# Substitutions in a minibinder against a Clostridium DUF2922 protein

The target is a DUF2922 domain-containing protein from Clostridium.

Target sequence: MEKELYLVLSFKNAGGSITKITLKNIKEDVTEEEVQNLMEKIVTANIFVSKGGDLVSKVKGEIVEKTTESFEMS

Starting binder sequence: SEEEERAELARLVRKARTYREALLELNQIFSMEGMTRRRALRIIAEVRGKLSPEDRRKFDRAVRKFMVTFRELQRFRRPVPGAA

Structure prediction before any mutation:
């Protein structure tokens, strides 16, 4: 059984749409406070661009767990 | 493979002609597993070389913030066993 954790960060852009940034292979002990601080730094740095313009605000952060179980078939 | 990822990044870098395009192409750096600070800086330097003098000044300022953000993102990733 294999677990994988993703961090999905959703931001509102200047055009009013949602831009998502996905970070794979994250550690298990990530806290909400750490996620909020990271997202604030991303908005404040204003270095991510999207087709809808600059990122203007945080919408949400999600920790997504993916579990893969594999069976060999031969 | 690492070689295929480098070829893909080289293609994206060749497309960038403006400051905005340069930043869009660099978004790939955040998504690539195994990306190191040294590799990121080499890619950034290549993109920089294609920009006008005005765009280079904007890009240089953005790169400082990008590298801070990149380091913060790496703290969220799982440590590689045996790395020290």
């Amino acid at each position: 059984m294999e677990k994988e954790l993703y961090l999905v960060l959703s931001f509102k852009n200047a055009g009013g749409s949602i831009t998502k940034i996905t970070l794979k292979n994250i550690k298990e002990d990530v806290t909400e406070e750490e996620v909020q601080n990271l997202m604030e730094k991303i908005v404040t740095a204003n270095i991510f661009v999207s087709k809808g313009g600059d990122l203007v605000s945080k919408v949400k952060g999600e920790i997504v767990e993916k579990t893969t179980e594999s069976f060999e078939m031969s | 493979s690492e070689e295929e990822e480098r070829a893909e990044l080289a293609r994206l870098v060749r497309k960038a002609r403006t400051y905005r395009e340069a930043l869009l192409e660099l978004n790939q750096i955040f998504s690539m597993e195994g990306m190191t600070r040294r590799r990121a800086l080499r890619i950034i330097a290549e993109v920089r070389g294609k920009l006008s003098p005005e765009d280079r000044r904007k890009f240089d300022r953005a790169v400082r913030k990008f590298m801070v953000t990149f380091r913060e993102l790496q703290r969220f990733r799982r440590p590689v066993p045996g790395a020290a």

All structures and binding effects described here are computed predictions, not measurements.

1. What do F30I and R78E do to the starting binder, the first parent sequence? Predicted binding is about the same, and neither is kept. In binder helix 2, isoleucine rests against target F48, as phenylalanine does. At binder loop position 78, glutamate gives up a salt bridge to target E28 but keeps the backbone hydrogen bond to target N25. Other shifts, including a new salt bridge from binder E33 to target K24, may compensate.

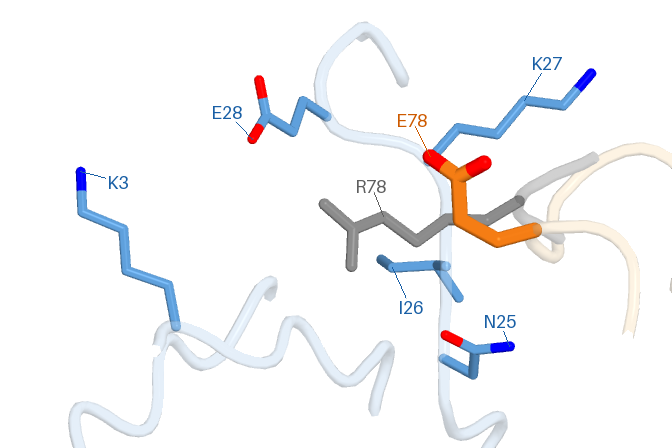
R78E near target K3 and N25 to E28, with the old side chain in gray, the new one in orange and target residues in blue. Only one of the repeated predictions is pictured each time, with dashes for its possible hydrogen bonds; some don't hold up in repeat predictions, and the text doesn't count them.

2. How does the binder fare with F76S and R77Q? The pair is predicted to weaken binding and is dropped. In the parent sequence, F76 nestles among target L7, V30, E34, V35 and L38, while R77 hydrogen-bonds to the backbone of target K24. The variant cannot be placed reliably, so its contacts are unknown. Small, polar serine probably suits that largely hydrophobic pocket poorly, but either substitution could be responsible.

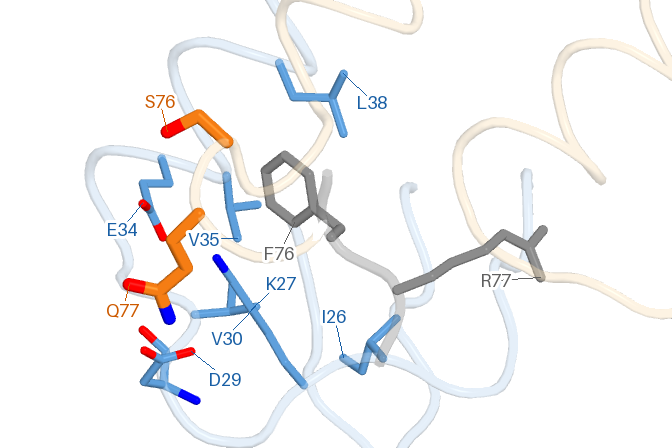
F76S and R77Q, overlaid on the parent's pose, with target I26, K27, D29, V30, E34, V35 and L38.

3. What happens with F30I alone? Predicted affinity hardly moves, and F30 stays. Both side chains touch target F48, so in this parent sequence a smaller hydrophobic residue seems to serve as well as the ring.

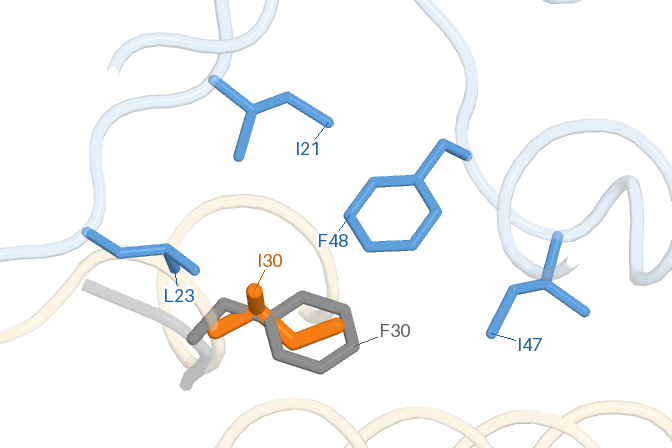
F30I with target I21, L23, I47 and F48.

4. Does L24I, in binder helix 2, make a difference? Predicted binding is essentially unchanged, and L24 remains. Leucine and isoleucine are hydrophobic isomers, and each lies against target V49.

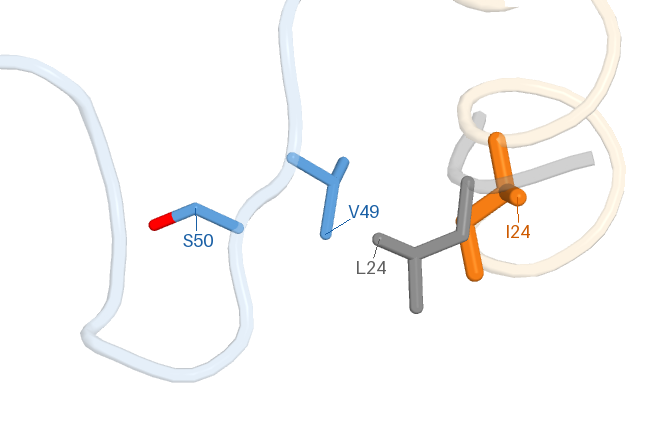
L24I beside target V49 and S50.

5. What is the effect of S31K in binder helix 2? Predicted binding is much stronger, and this variant becomes the parent sequence. Serine has no lasting contact with the target, whereas lysine reaches target I21, plausibly using the hydrocarbon part of its long chain. Nearby, binder N27 adds a hydrogen bond to the backbone of target I47, and binder F30 now meets target L23 and I42. Although binder R20 and R78 lose some packing, the helix appears better seated overall.

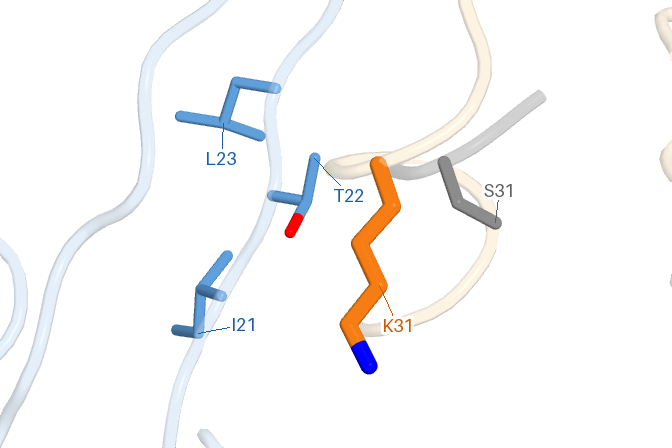
S31K with target I21, T22 and L23.

6. What does T69L do in binder helix 4? Predicted affinity increases, so L69 joins the parent sequence. Threonine touches target K41 and I42, and leucine keeps those partners while extending to target I47 and F48. The larger, nonpolar side chain probably fills this hydrophobic patch more completely.

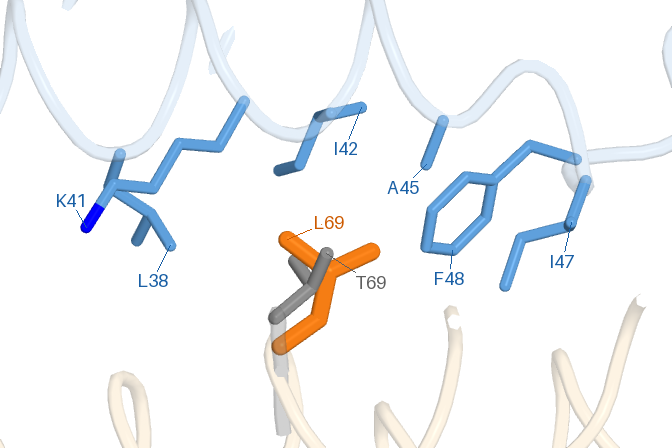
T69L among target L38, K41, I42, A45, I47 and F48.

7. How does F66T, in the same helix, compare? Predicted binding is weaker, and F66 is retained. Both residues contact target I47, so the partners alone do not explain the result. Threonine may simply cover less of that hydrophobic side chain than a phenyl ring does.

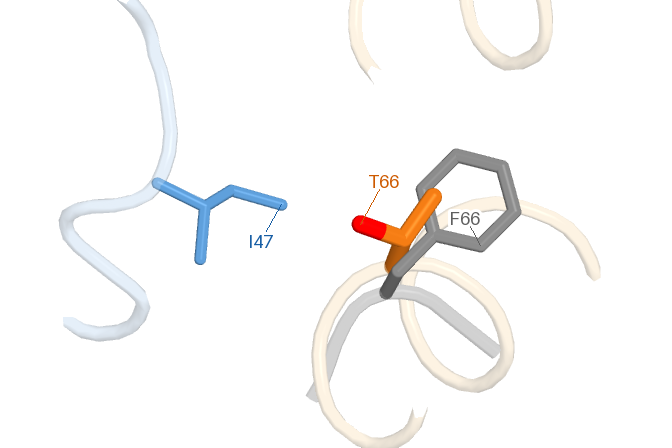
F66T next to target I47.

8. What does F30I do now that the parent sequence carries K31 and L69? It is predicted to weaken binding and is set aside. Binder F30 now spans target L23, I42 and F48, while isoleucine reaches only F48. Binder L69 also loses touch with target F48. The substitution that is neutral in variant 3 probably costs more here because the ring has more packing to lose.

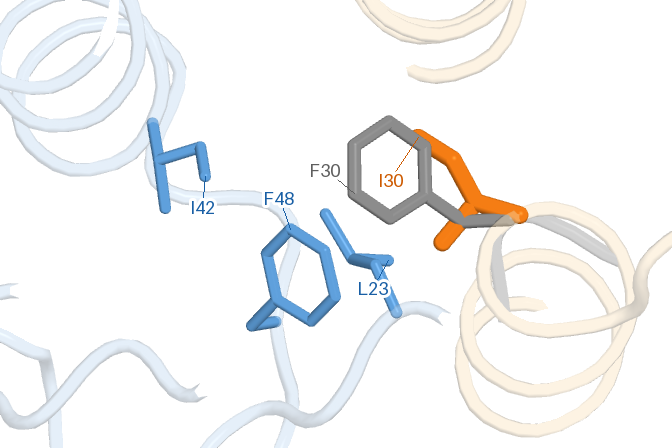
F30I with target L23, I42 and F48.

9. What follows from L24Q together with K31R? Predicted affinity holds steady, and the parent sequence stands. Glutamine still meets target V49, and arginine still meets target I21. This fits the idea that binder position 31 benefits from a long side chain, though both long residues tried are also positively charged.

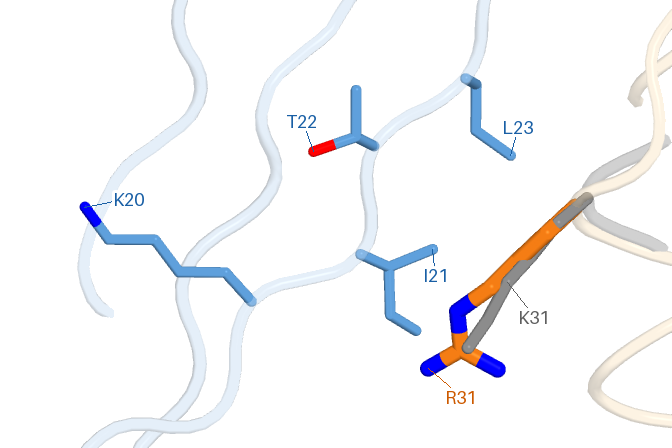
K31R with target K20, I21, T22 and L23.

10. How do N27Y and L69Y affect the binder? Predicted affinity decreases sharply, and both are discarded. Binder Y27 touches target I21 and F48 but lacks asparagine's hydrogen bonds to the backbone of target I47 and V49. Binder Y69 gains target A45 and a hydrogen bond to the backbone of target K41, yet leaves target I42 and F48. The bulky rings may fit poorly, although their effects cannot be separated.

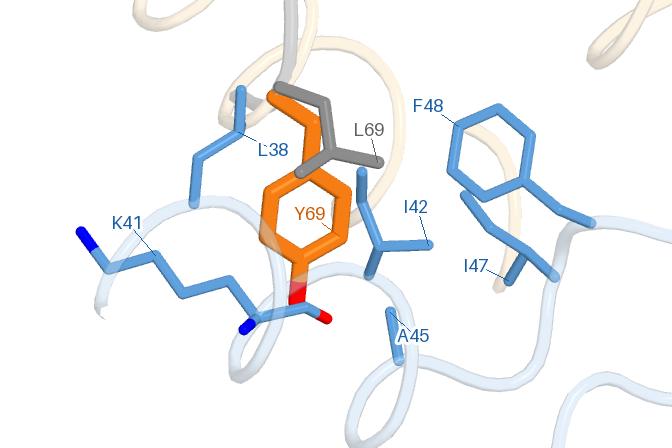
L69Y among target L38, K41, I42, A45, I47 and F48.

11. What about N27D combined with F30I? Predicted binding is much weaker, so neither is carried forward. Aspartate lacks the amide that donates hydrogen bonds to the backbone of target I47 and V49, and isoleucine again loses target L23 and I42. The drop exceeds that for F30I alone in variant 8, suggesting an added cost from D27, perhaps because it puts a negative charge near backbone carbonyls.

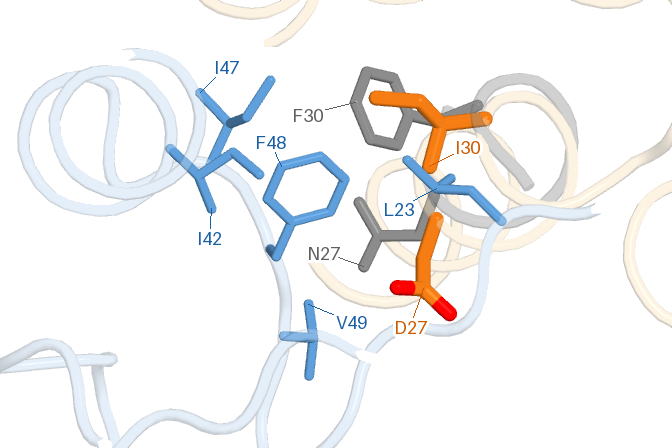
N27D and F30I with target L23, I42, I47, F48 and V49.

12. Does E33V, in a binder loop, change anything? Predicted binding stays level, and E33 is kept. Valine preserves the contact with target K24 and adds target N25, so a negative charge seems unnecessary here despite the neighbouring lysine.

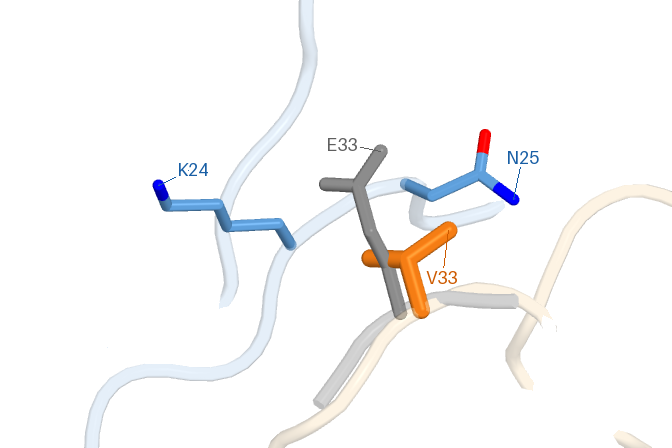
E33V beside target K24 and N25.

13. What comes of R75L in binder helix 4? There is little change in predicted affinity, and R75 stays. Either residue hydrogen-bonds to target K27 through its own backbone, which may be why the side chain matters little.

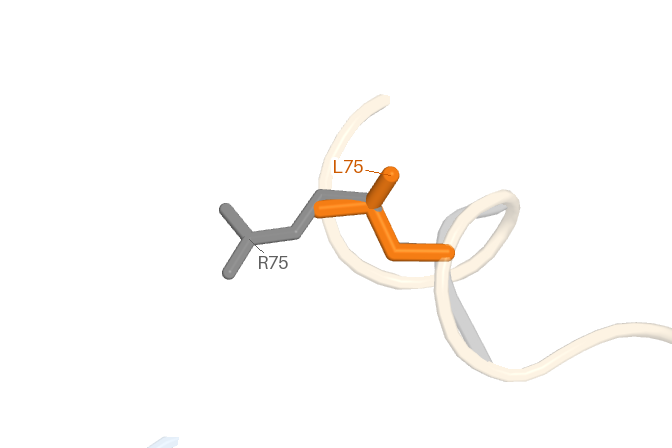
R75L, with no target residue near enough to draw.

14. How does the binder respond to E72M and F76M, both in helix 4? Together they are predicted to strengthen binding, and both enter the parent sequence. Binder M72 trades a salt bridge with target K41 for packing along target N37, L38 and K41. Binder M76 loses target L7 but keeps target V30, E34, V35 and L38, along with the backbone hydrogen bond to target K27. Flexible, nonpolar methionines may mould well to the target helix, though neither can be credited alone.

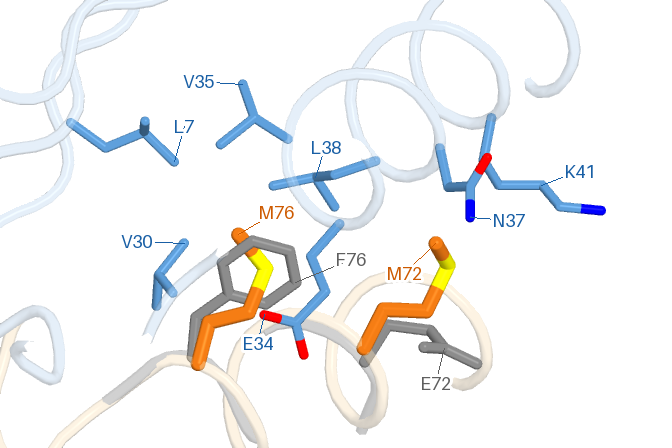
E72M and F76M with target L7, V30, E34, V35, N37, L38 and K41.

15. What does E21N do in binder helix 2? Predicted binding is much as before, and the substitution is not adopted. Neither glutamate nor asparagine engages the target consistently from this position.

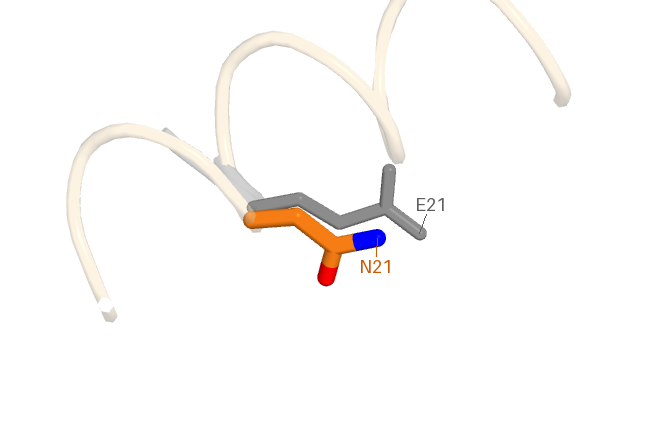
E21N, with no target residue near enough to draw.

16. What is the effect of L23W in the same binder helix? It is predicted to weaken binding greatly, so the leucine stays. Tryptophan keeps leucine's contacts with target I47 and V49, adding target F48 and a hydrogen bond to the backbone of target I47, while binder R20 loses target V49. These contacts do not account for so large a drop, but the ring may be too bulky for the site.

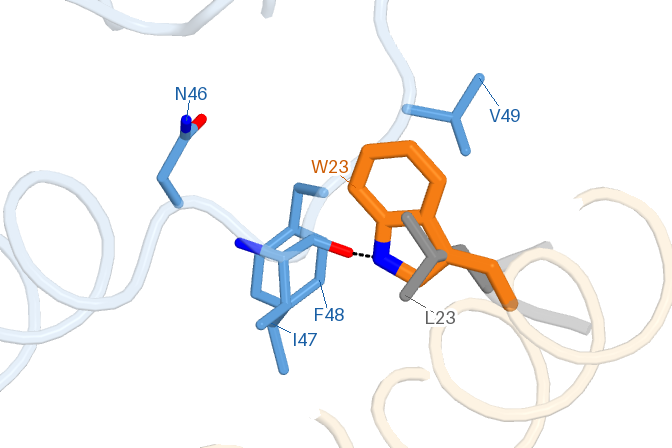
Binder L23W with target N46, I47, F48 and V49.

17. How does the loop substitution R78K fare? Predicted affinity is about the same, and R78 remains. Lysine preserves the backbone hydrogen bonding to target N25 and widens the packing from target K27 to target N25 and I26, without evident benefit. The binder's main chain probably matters most here.

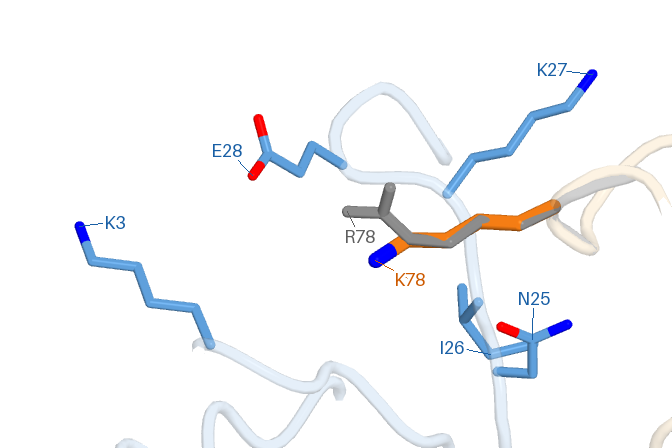
R78K with target K3, N25, I26, K27 and E28.

18. Does R20V, in binder helix 2, have an effect? It leaves predicted binding nearly unchanged and is not kept. Valine leans on target V49 as arginine does, and binder L69 loses its contact with target F48 at no clear cost.

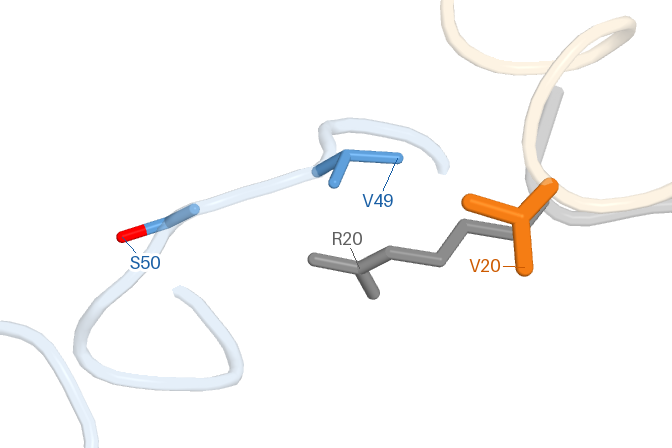
R20V beside target V49 and S50.

19. What happens when N27Q is paired with R78I? Predicted binding is comparable, and the parent sequence stands. Binder Q27 still touches target F48 but loses the hydrogen bonds to target I47 and V49, and binder K31 loses target I21. Binder I78 keeps its backbone bonding and adds packing against target N25 and I26. Either that packing compensates, or the hydrogen bonds at binder position 27 matter less than avoiding a ring or a negative charge.

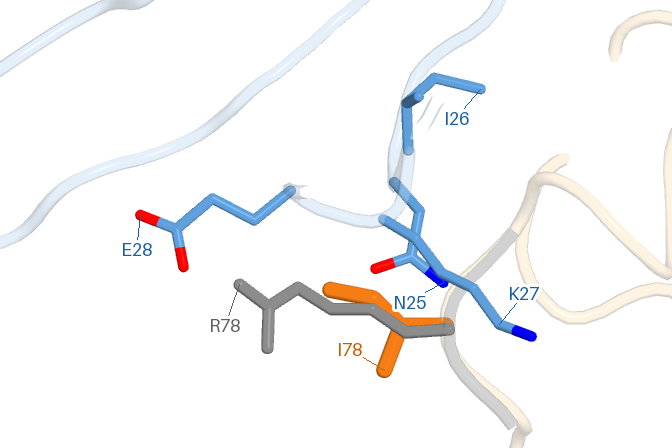
R78I with target N25, I26, K27 and E28.

The best design overall is variant 14, which carries S31K, T69L, E72M and F76M. Its interface is modelled with confidence, and its predicted binding is much stronger than that of the starting binder.

Final binder sequence: SEEEERAELARLVRKARTYREALLELNQIFKMEGMTRRRALRIIAEVRGKLSPEDRRKFDRAVRKFMVLFRMLQRMRRPVPGAA

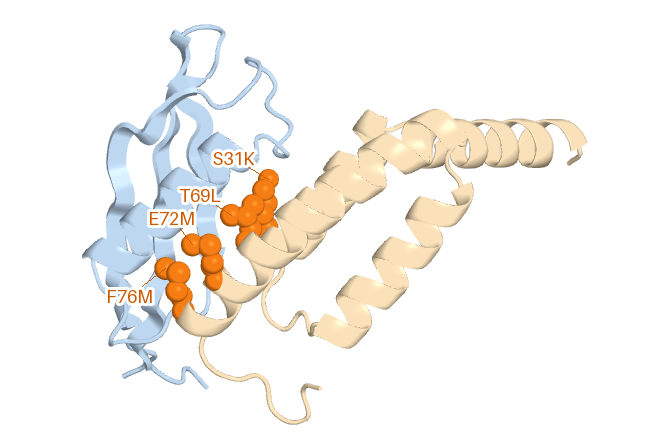
The final complex, with the target in pale blue, the binder in pale orange and side chains that differ from the start as orange spheres.

The predictions favor a binder that covers the target's hydrophobic surface around I21, L23, I42 and the I47 to V49 loop. On binder helix 2, this means leucine at 23, a neutral amide such as asparagine at 27, phenylalanine at 30 and a long side chain such as lysine at 31. On binder helix 4, they favor phenylalanine at 66, leucine at 69 and the methionine pair at 72 and 76, which lies along the target helix from E34 to K41. Binder positions 75 to 78 add hydrogen bonds to target K24, N25 and K27, largely through backbone atoms.

Binder positions 20, 21, 24, 33, 75 and 78 appear to tolerate the substitutions tried. In the binder, the predictions argue against tryptophan at 23, threonine at 66, and isoleucine at 30 once K31 and L69 are present. They also disfavor three pairs: N27Y with L69Y, N27D with F30I, and F76S with R77Q. Overall, they favor side chains that reach the target's hydrophobic patches without excess bulk.